# Notebook: A Three-Helix Minibinder on the First Helix of a Phage Tail Completion Protein

## The site and the starting molecule

The target was a tail completion protein from an uncultured phage of the Caudovirales, a kind of protein that helps finish the phage tail during assembly. The sequence used may be a single domain of it.

Target sequence: MSFNDATVIAGLAAHLSAATPPTGYALRAVHSYPPDNLPVVPACVIVPGDDTIGYGASNRQVVLTLNATIYIQPQADLGRKYADLMVWRTWLRDSLINGVTLDGTDAVAQASVVSTAIGNDTWADADYLTISATIEVASVEAINTSA

The binder was a 72-residue minibinder built from three helices.

Starting binder sequence: SEKQYGLVAEMAPPLAEYVYKNKEKGISYDENMKKAREFVEEFAQKNKDKHGMSDEEVKEFVEQMKNLLKKQ

Structure prediction before any mutation:
Amino acid sequence: MSFNDATVIAGLAAHLSAATPPTGYALRAVHSYPPDNLPVVPACVIVPGDDTIGYGASNRQVVLTLNATIYIQPQADLGRKYADLMVWRTWLRDSLINGVTLDGTDAVAQASVVSTAIGNDTWADADYLTISATIEVASVEAINTSA
Amino acid sequence: SEKQYGLVAEMAPPLAEYVYKNKEKGISYDENMKKAREFVEEFAQKNKDKHGMSDEEVKEFVEQMKNLLKKQ
Repeated sequence: MSFNDATVIAGLAAHLSAATPPTGYALRAVHSYPPDNLPVVPACVIVPGDDTIGYGASNRQVVLTLNATIYIQPQADLGRKYADLMVWRTWLRDSLINGVTLDGTDAVAQASVVSTAIGNDTWADADYLTISATIEVASVEAINTSA
Repeated sequence: SEKQYGLVAEMAPPLAEYVYKNKEKGISYDENMKKAREFVEEFAQKNKDKHGMSDEEVKEFVEQMKNLLKKQ
């Protein structure tokens, strides 16, 4: 039995929603799908990326890439907003520093942050500053045969 | 499967909101994950017919989601 992308993303969104934000900061929403708009910020949106698949003698190894992006609304003080992004970058790294183990009956999956990137994006006529974490969810599935 | 994608797409927003509100109330991370696992089971049972899911499909979905909501 393997995990599918949508359930992994929903699980990660729940974990991020449960995590304590940095002192003095609030994460107002975590979206497991790209929403039509971002009615509240700071907000996190989680989307799938690529996977890679390997095979051993009796198992399949799958690494699914997820992108968790926090959106903040820019203000006149852009220097302060970039400082806020650095706080969110650290939080993203630290929230998964030991990995989140996503155990299954036939599979073990572990999520870890492998890179972060600061950027910007436009969403429904509004501009946002962003900080994205690339998260790898690695699992090993038994596929030995069998019968 | 396509049915499981439909169910999780419907479930994920209210699950995240439920977990977020529990955190705001001061519920611990571990207790929140327990509550999230209970939420998943209840949600899946209530909505299985809407998504055309058999009892076995629901059981598989709930097991997968509960395993994703464990603390380690």

The site posed a problem of small features. Its center was the target's first helix, whose exposed face carried mostly alanine, with Thr7, Val8 and Ser17 among them. Such a surface offers little for a large side chain to grip. Polar chances lay at its margins: His15, the backbone near Ser17 and Ala19, and Asp103 on a neighboring strand. Arg28 added a positive charge close by. A binder therefore had to cover a shallow, largely nonpolar surface and still satisfy the polar groups around it.

Structures and outcomes alike were computed, not measured; the binding effects described here are plausible, but they remain predictions.

## Helix 3 beside Thr7, Leu102 and Asp103

Trial 1 made the replacement Asn67Leu on the binder's third helix. Asn67 had hydrogen-bonded through its side chain to the backbone of the target's Asp103 and rested against that residue. If Asn67Leu had to be summed up in a word, the predicted word was neutral, and the working design stayed as it was. Leu67 sat against the target's Leu102 instead. A nonpolar contact had probably made up for the lost polar one.

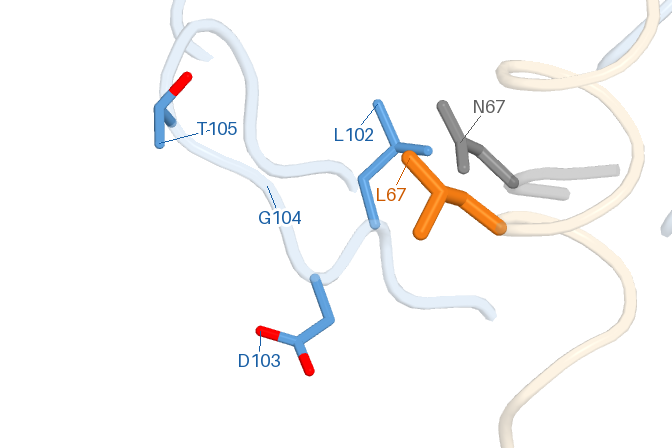
Close-up of Asn67Leu, with the old side chain in gray, the new one in orange and target residues, including Leu102 and Asp103, in blue. In every panel, a dashed line is a polar contact in that particular model; the description keeps to bonds found in a majority of the models.

Trial 2 combined Met65Leu and Leu68Ala, also on helix 3. Met65 had lain against the target's Thr7. Leu68 had covered Thr7, Val8 and Leu102, while its backbone hydrogen-bonded to His15. With both replacements, the binder was predicted to bind the target far less avidly, so neither was kept. The model found no arrangement of the pair that it could trust. Alanine's smaller side chain may have left too little nonpolar cover, but the trial could not separate the two changes.

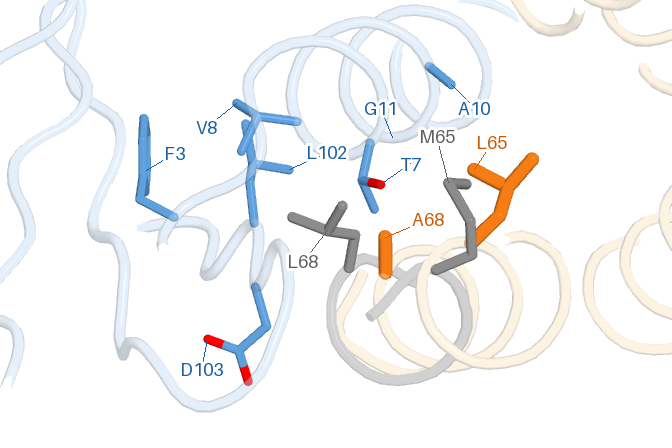
Close-up of Met65Leu and Leu68Ala, with target residues including Thr7, Val8 and Leu102.

## Helix 1 beside Ser17, Arg28 and Ala29

Trial 3 made the replacement Tyr20Leu on the binder's first helix. Tyr20 had only grazed the target's Ser17, Leu27 and Arg28. Tyr20Leu was predicted to be favorable for binding, and it was carried forward into the working design. Leu20 made firmer contact with Ser17, Arg28 and Ala29. A compact nonpolar side chain probably suited this spot better than a large aromatic one.

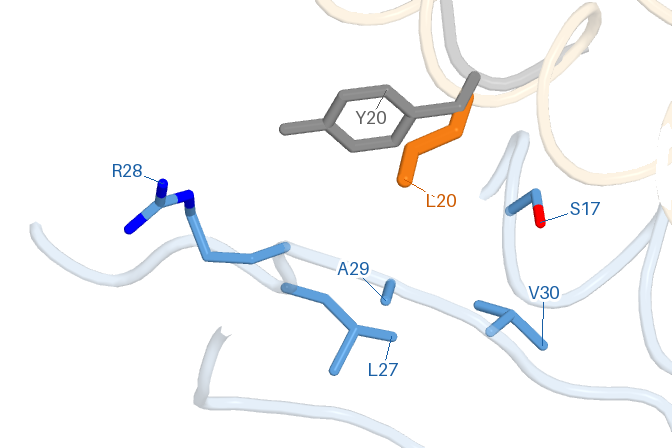
Close-up of Tyr20Leu, with target residues including Ser17, Arg28 and Ala29.

Trial 4 paired Val19Ile with Leu20Phe. Val19 had touched the target's Ala14, Ser17 and Ala18; Leu20 had the contacts just described. It was binding to the target that was assessed, and this variant was predicted to bind less strongly than the working design, which was retained. Ile19 kept all of valine's neighbors, and Phe20 even added Leu27 and Val30. Binder Met33, however, lost its contact with His15. The longer contact list did not explain the poorer result.

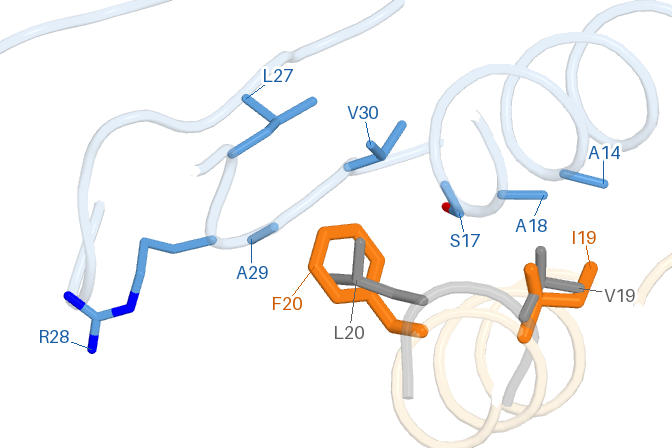
Close-up of Val19Ile and Leu20Phe, with target residues including Ala14, Ser17, Arg28 and Val30.

Trial 5 put lysine at two places, Leu20Lys and Leu68Lys. Leu20 had covered Ser17, Arg28 and Ala29; Leu68 had covered Thr7 and Leu102, with its backbone bonded to His15. Summed up in a word, the prediction for the pair was worse, and by a large margin. Both leucines remained. No dependable pose emerged for the variant. Two positive charges had replaced two nonpolar side chains, a likely source of trouble, though the share owed to each was unknown.

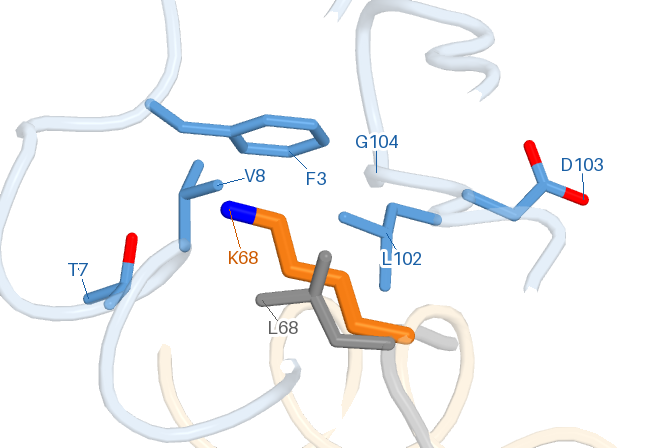
Close-up of Leu68Lys, laid onto the earlier design's pose, with target residues including Thr7, Leu102 and Asp103.

Trial 6 tested Val19Ile alone, with Val19 still resting on the target's Ala14, Ser17 and Ala18. With this replacement, the binder was predicted to bind the target about as avidly as before, and valine stayed in the working design. Ile19 held the same three neighbors. Leu20 lost Arg28, and Met33 again lost His15, without a clear predicted cost. Since Ile19 was neutral alone, the decline in trial 4 probably came from Phe20 or from the pairing.

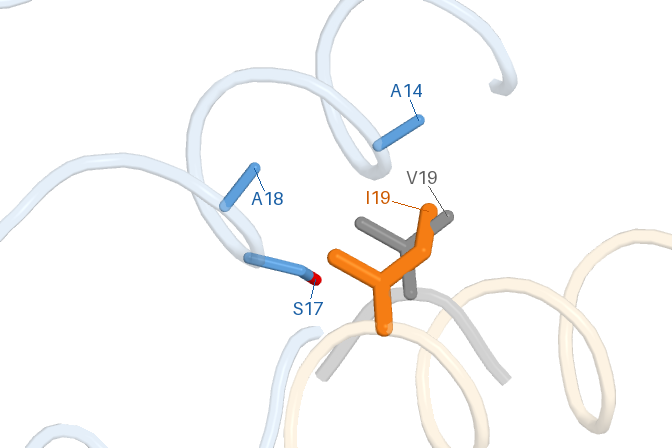
Close-up of Val19Ile, with the target's Ala14, Ser17 and Ala18.

Trial 7 combined Leu15Ile with Val19Glu. Leu15 had no steady contact with the target, whereas Val19 held its place against Ala14, Ser17 and Ala18. The pair was predicted to be strongly unfavorable for binding, and the working design did not change. The modelled complex was too uncertain to supply new contacts. A negative charge beside two alanines was the likelier problem, but Leu15Ile was never tested alone.

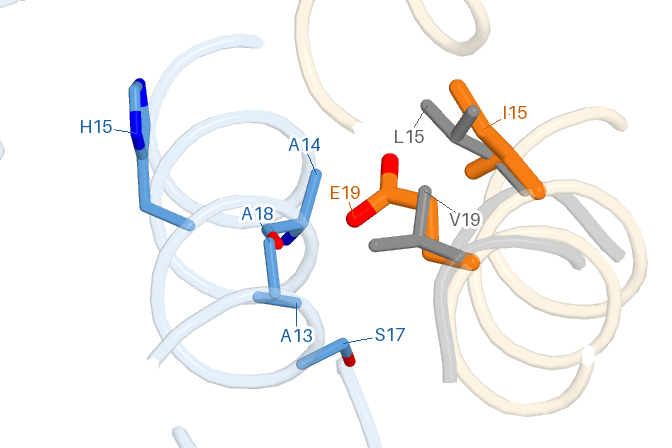
Close-up of Leu15Ile and Val19Glu, laid onto the earlier design's pose, with target residues including Ala14, Ser17 and Ala18.

## Around His15 and the end of the target's helix

Trial 8 joined Met33His on helix 2 with Lys70Asn in the binder's closing loop. Met33 had lain against the target's Ala14 and His15, and Lys70 had made slight contact with His15 and Asp103. Binding to the target was again what was assessed; this variant was predicted to bind far less strongly than the working design, and both changes were dropped. No reliable pose was left to interpret. Histidine is more polar than methionine and may have covered Ala14 less well, although Lys70Asn could also have contributed.

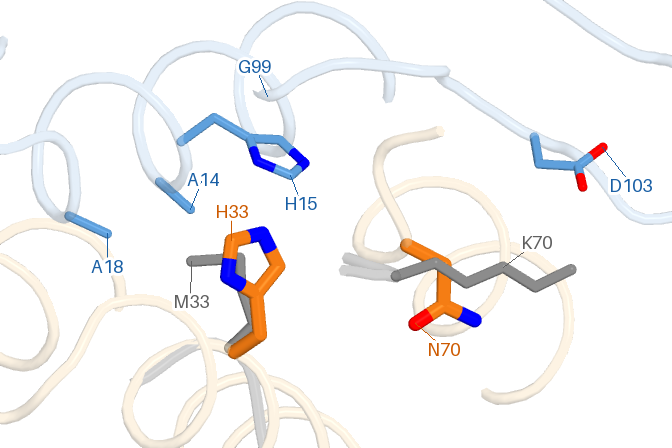
Close-up of Met33His and Lys70Asn, laid onto the earlier design's pose, with target residues including Ala14, His15 and Asp103.

Trial 9 brought together Lys23Trp and Phe61His. The side chain of Lys23 had hydrogen-bonded to the backbone of the target's Ser17 and Ala19 while lying along Ser17 and Ala18. Phe61 had merely brushed Thr7. In a word, the pair was predicted to be worse, and greatly so; Lys23 and Phe61 were kept. The model gave no trustworthy placement for either new side chain. Bulky tryptophan probably could not stand in for slender, charged lysine, but the effect of His61 remained mixed in.

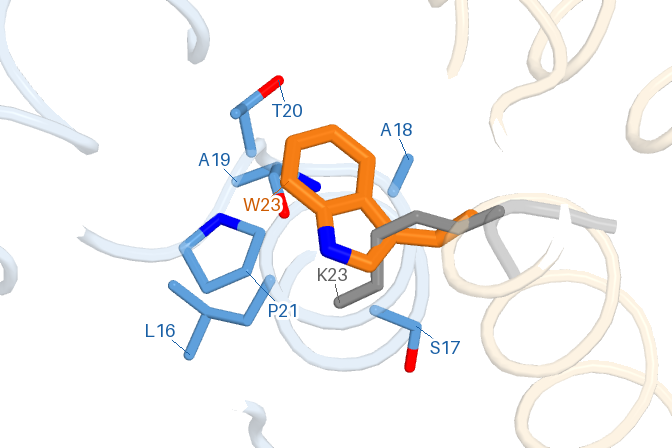
Close-up of Lys23Trp, laid onto the earlier design's pose, with target residues including Ser17, Ala18 and Ala19.

Trial 10 returned to position 20 with Leu20Lys alone. Leu20 had contacted the target's Ser17, Arg28 and Ala29. With lysine there, the binder was predicted to bind the target less avidly, and leucine was retained. Lys20 kept only Arg28 as a neighbor, and binder Lys23 lost its packing on Ser17 and its bond to the backbone of Ala19. Placing one positive charge beside another was probably unhelpful. The drop was smaller than in trial 5, which suggested that Lys68 had done further harm there.

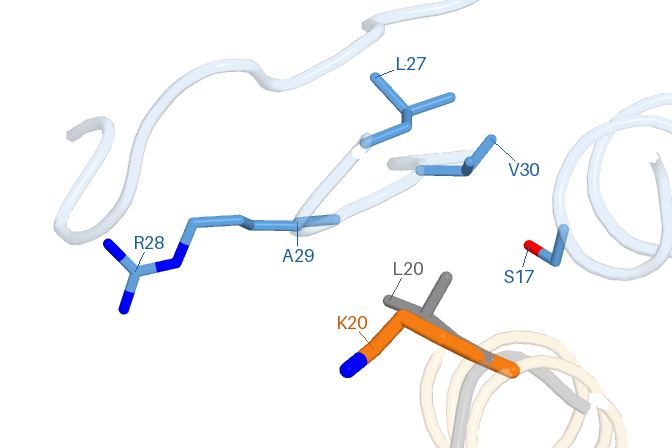
Close-up of Leu20Lys, with target residues including Ser17, Arg28 and Ala29.

Trial 11 made the replacement Tyr29Lys on helix 2. Tyr29 had hydrogen-bonded to the target's His15 and covered Ala18 and Ala19. Tyr29Lys was predicted to be highly unfavorable for binding, and tyrosine remained in the working design. The variant yielded no convincing bound arrangement. Lysine lacks tyrosine's aromatic surface, which probably mattered against the two alanines.

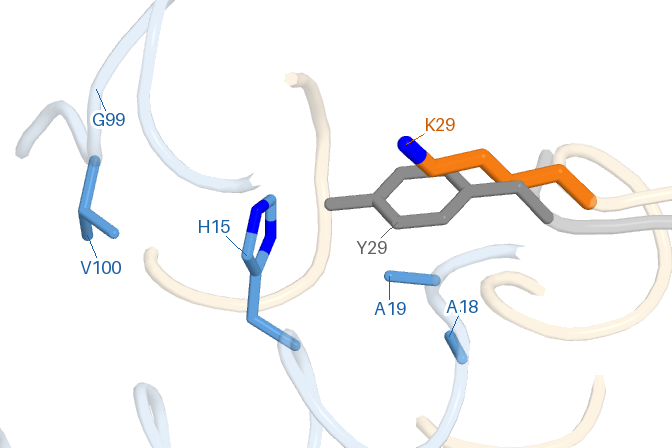
Close-up of Tyr29Lys, with target residues including His15, Ala18 and Ala19.

Trial 12 placed methionine at two helix 1 positions, Val8Met and Lys23Met. Val8 had touched the target's Ala6 and Thr7; Lys23 had bonded to the backbone of Ser17 and Ala19. Judged on binding to the target, the variant was predicted to bind far less strongly than the working design, so Val8 and Lys23 stayed. Its pose could not be assigned with confidence. Methionine's uncharged side chain could not replace lysine's hydrogen bonds, a probable cost, though Val8Met may have added its own.

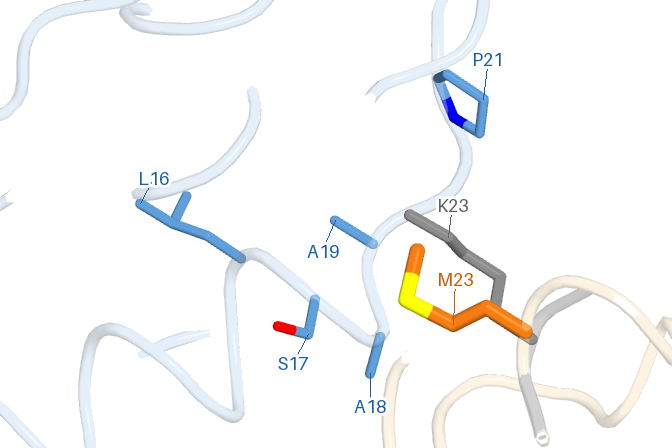
Close-up of Lys23Met, laid onto the earlier design's pose, with target residues including Ser17, Ala18 and Ala19.

## Helix 1 from Ala12 to Leu20

Trial 13 made the replacement Ala12Pro. Ala12 had sat against the target's Ala10. One word again summed up the prediction: worse, and severely so. Alanine was kept. The computed complex lost its definition. Proline commonly disrupts a helix when placed within it, so damage to the binder's own shape was a likely cause.

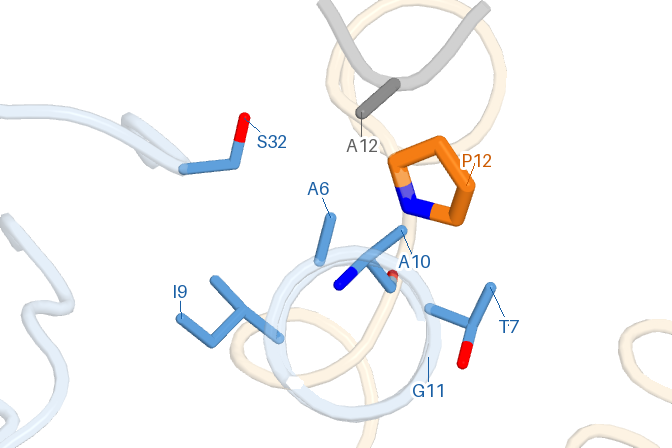
Close-up of Ala12Pro, laid onto the earlier design's pose, with target residues including Ala6, Thr7 and Ala10.

Trial 14 combined Gln4Glu and Pro13Asp, both on helix 1. Gln4 had no steady contact, and Pro13 had only skimmed the target's Ser32. With the two replacements, the binder was predicted to bind the target more avidly, and both entered the working design. Asp13 hydrogen-bonded to Ser32, including its backbone, and to Tyr33, which it also packed against. Glu4 came lightly against Asn4, and binder Leu15 gained Ala14. Aspartate's ability to form hydrogen bonds probably helped, but the pair was not separated.

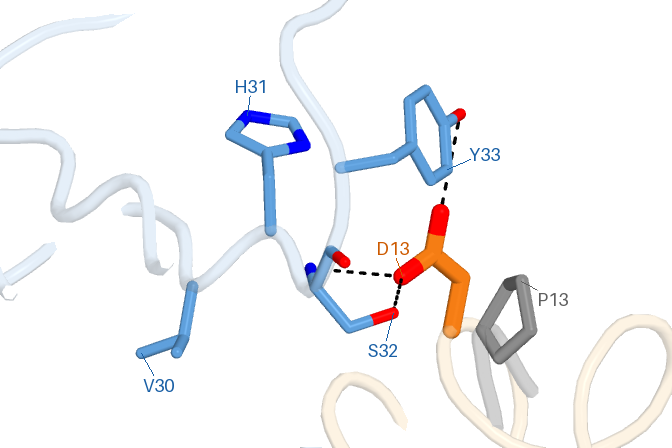
Close-up of Pro13Asp, with target residues including Ser32 and Tyr33.

Trial 15 paired Ala16Thr with Leu20Phe. The backbone of Ala16 had hydrogen-bonded to the target's Ser17, and Leu20 had covered Ser17 and Arg28. The pair was predicted to be unfavorable for binding, and neither change was adopted. Thr16 met Val30, but the bond to Ser17 was no longer seen. Phe20 reached Ser17, Leu27, Arg28 and Ala29, while binder Leu15 lost Ala14 and Lys23 lost Pro21. As in trial 4, the wider reach of Phe20 came with a poorer prediction; the larger ring may have disturbed its neighbors.

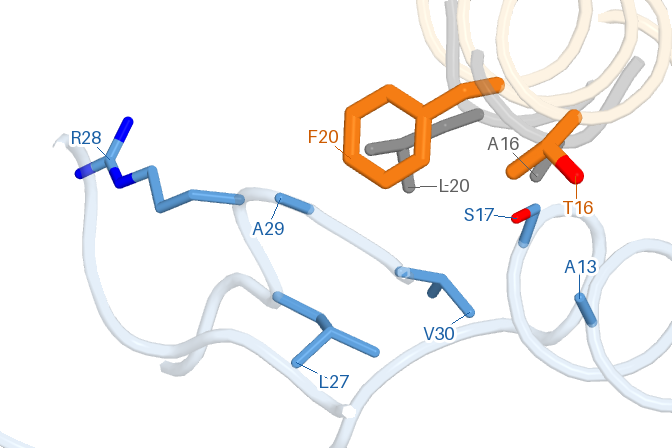
Close-up of Ala16Thr and Leu20Phe, with target residues including Ser17, Leu27, Arg28 and Val30.

## Positions 5 and 68

Trial 16 combined Tyr5Trp on helix 1 with Leu68Gln on helix 3. Tyr5 had rested on the target's Ala6. Leu68 had covered Thr7 and Leu102, with its backbone bonded to His15. Assessed for binding to the target, the variant was predicted to bind more strongly than the working design, and both replacements were carried forward. Trp5 packed on Met1 and hydrogen-bonded to its backbone. Gln68 kept the earlier contacts, added Val8 and Asp103, and hydrogen-bonded to the backbone of Asp103. Binder Glu4, Val8 and Phe61 all gained Phe3. Glutamine's polar end probably suited the edge near Asp103, though the credit could not be divided.

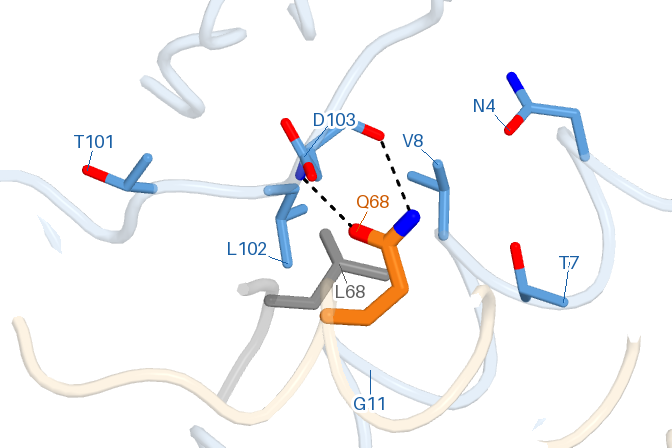
Close-up of Leu68Gln, with target residues including Thr7, Val8, Leu102 and Asp103.

## The finished binder

The best design overall was the one from trial 16. It carried Gln4Glu, Tyr5Trp, Pro13Asp, Tyr20Leu and Leu68Gln, and it was predicted to bind far better than the starting molecule.

Final binder sequence: SEKEWGLVAEMADPLAEYVLKNKEKGISYDENMKKAREFVEEFAQKNKDKHGMSDEEVKEFVEQMKNQLKKQ

Its modelled interface was confident. One caution concerned Asp13: the hydrogen bonds seen in trial 14 were not among the contacts of the final complex, so its part in the result was less certain.

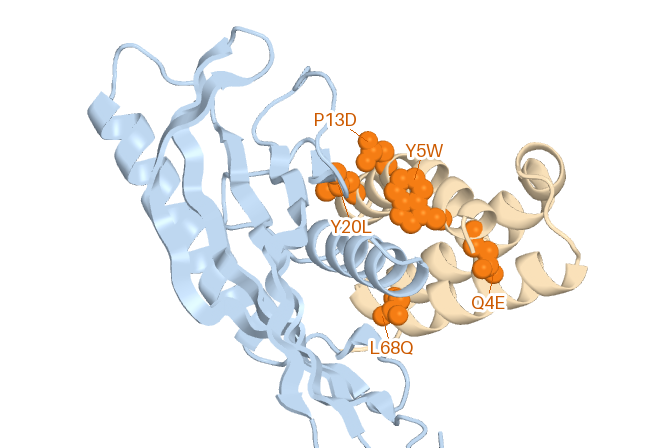
The whole final complex, with the target in pale blue, the binder in pale orange and the side chains that differ from the start shown as orange spheres.

## What this target wants from a binder

The predictions favored compact nonpolar side chains against the target's small-residue helix. At position 19, valine and isoleucine served about equally well, while glutamate appeared only in a pair that fared very badly. At position 20, leucine was preferred to tyrosine and lysine, and phenylalanine did poorly in both of its pairings.

Near the end of that helix, Lys23 and Tyr29 appeared to be anchors. Lysine at 23 reached the backbone of Ser17 and Ala19, and both variants without it fell sharply, though each carried a second change. Tyrosine at 29 met His15 and the nearby alanines; lysine there was strongly disfavored on its own. Met33 was best left in place, with the same doubt about a paired change.

On helix 3, position 68 appeared to need a side chain long enough to cover Thr7 and Leu102. Glutamine did this and also reached Asp103, but its benefit was seen only alongside Trp5. Alanine and lysine at 68 appeared in losing pairs. Position 67 tolerated either asparagine or leucine.

The predictions also favored keeping proline out of position 12 and positive charge away from position 20, beside Arg28. Glu4 and Asp13 were favored together, without showing which mattered more. A final lesson was that more contacts did not guarantee a better prediction: Phe20 touched more of the target than Leu20 did, yet its variants ranked lower.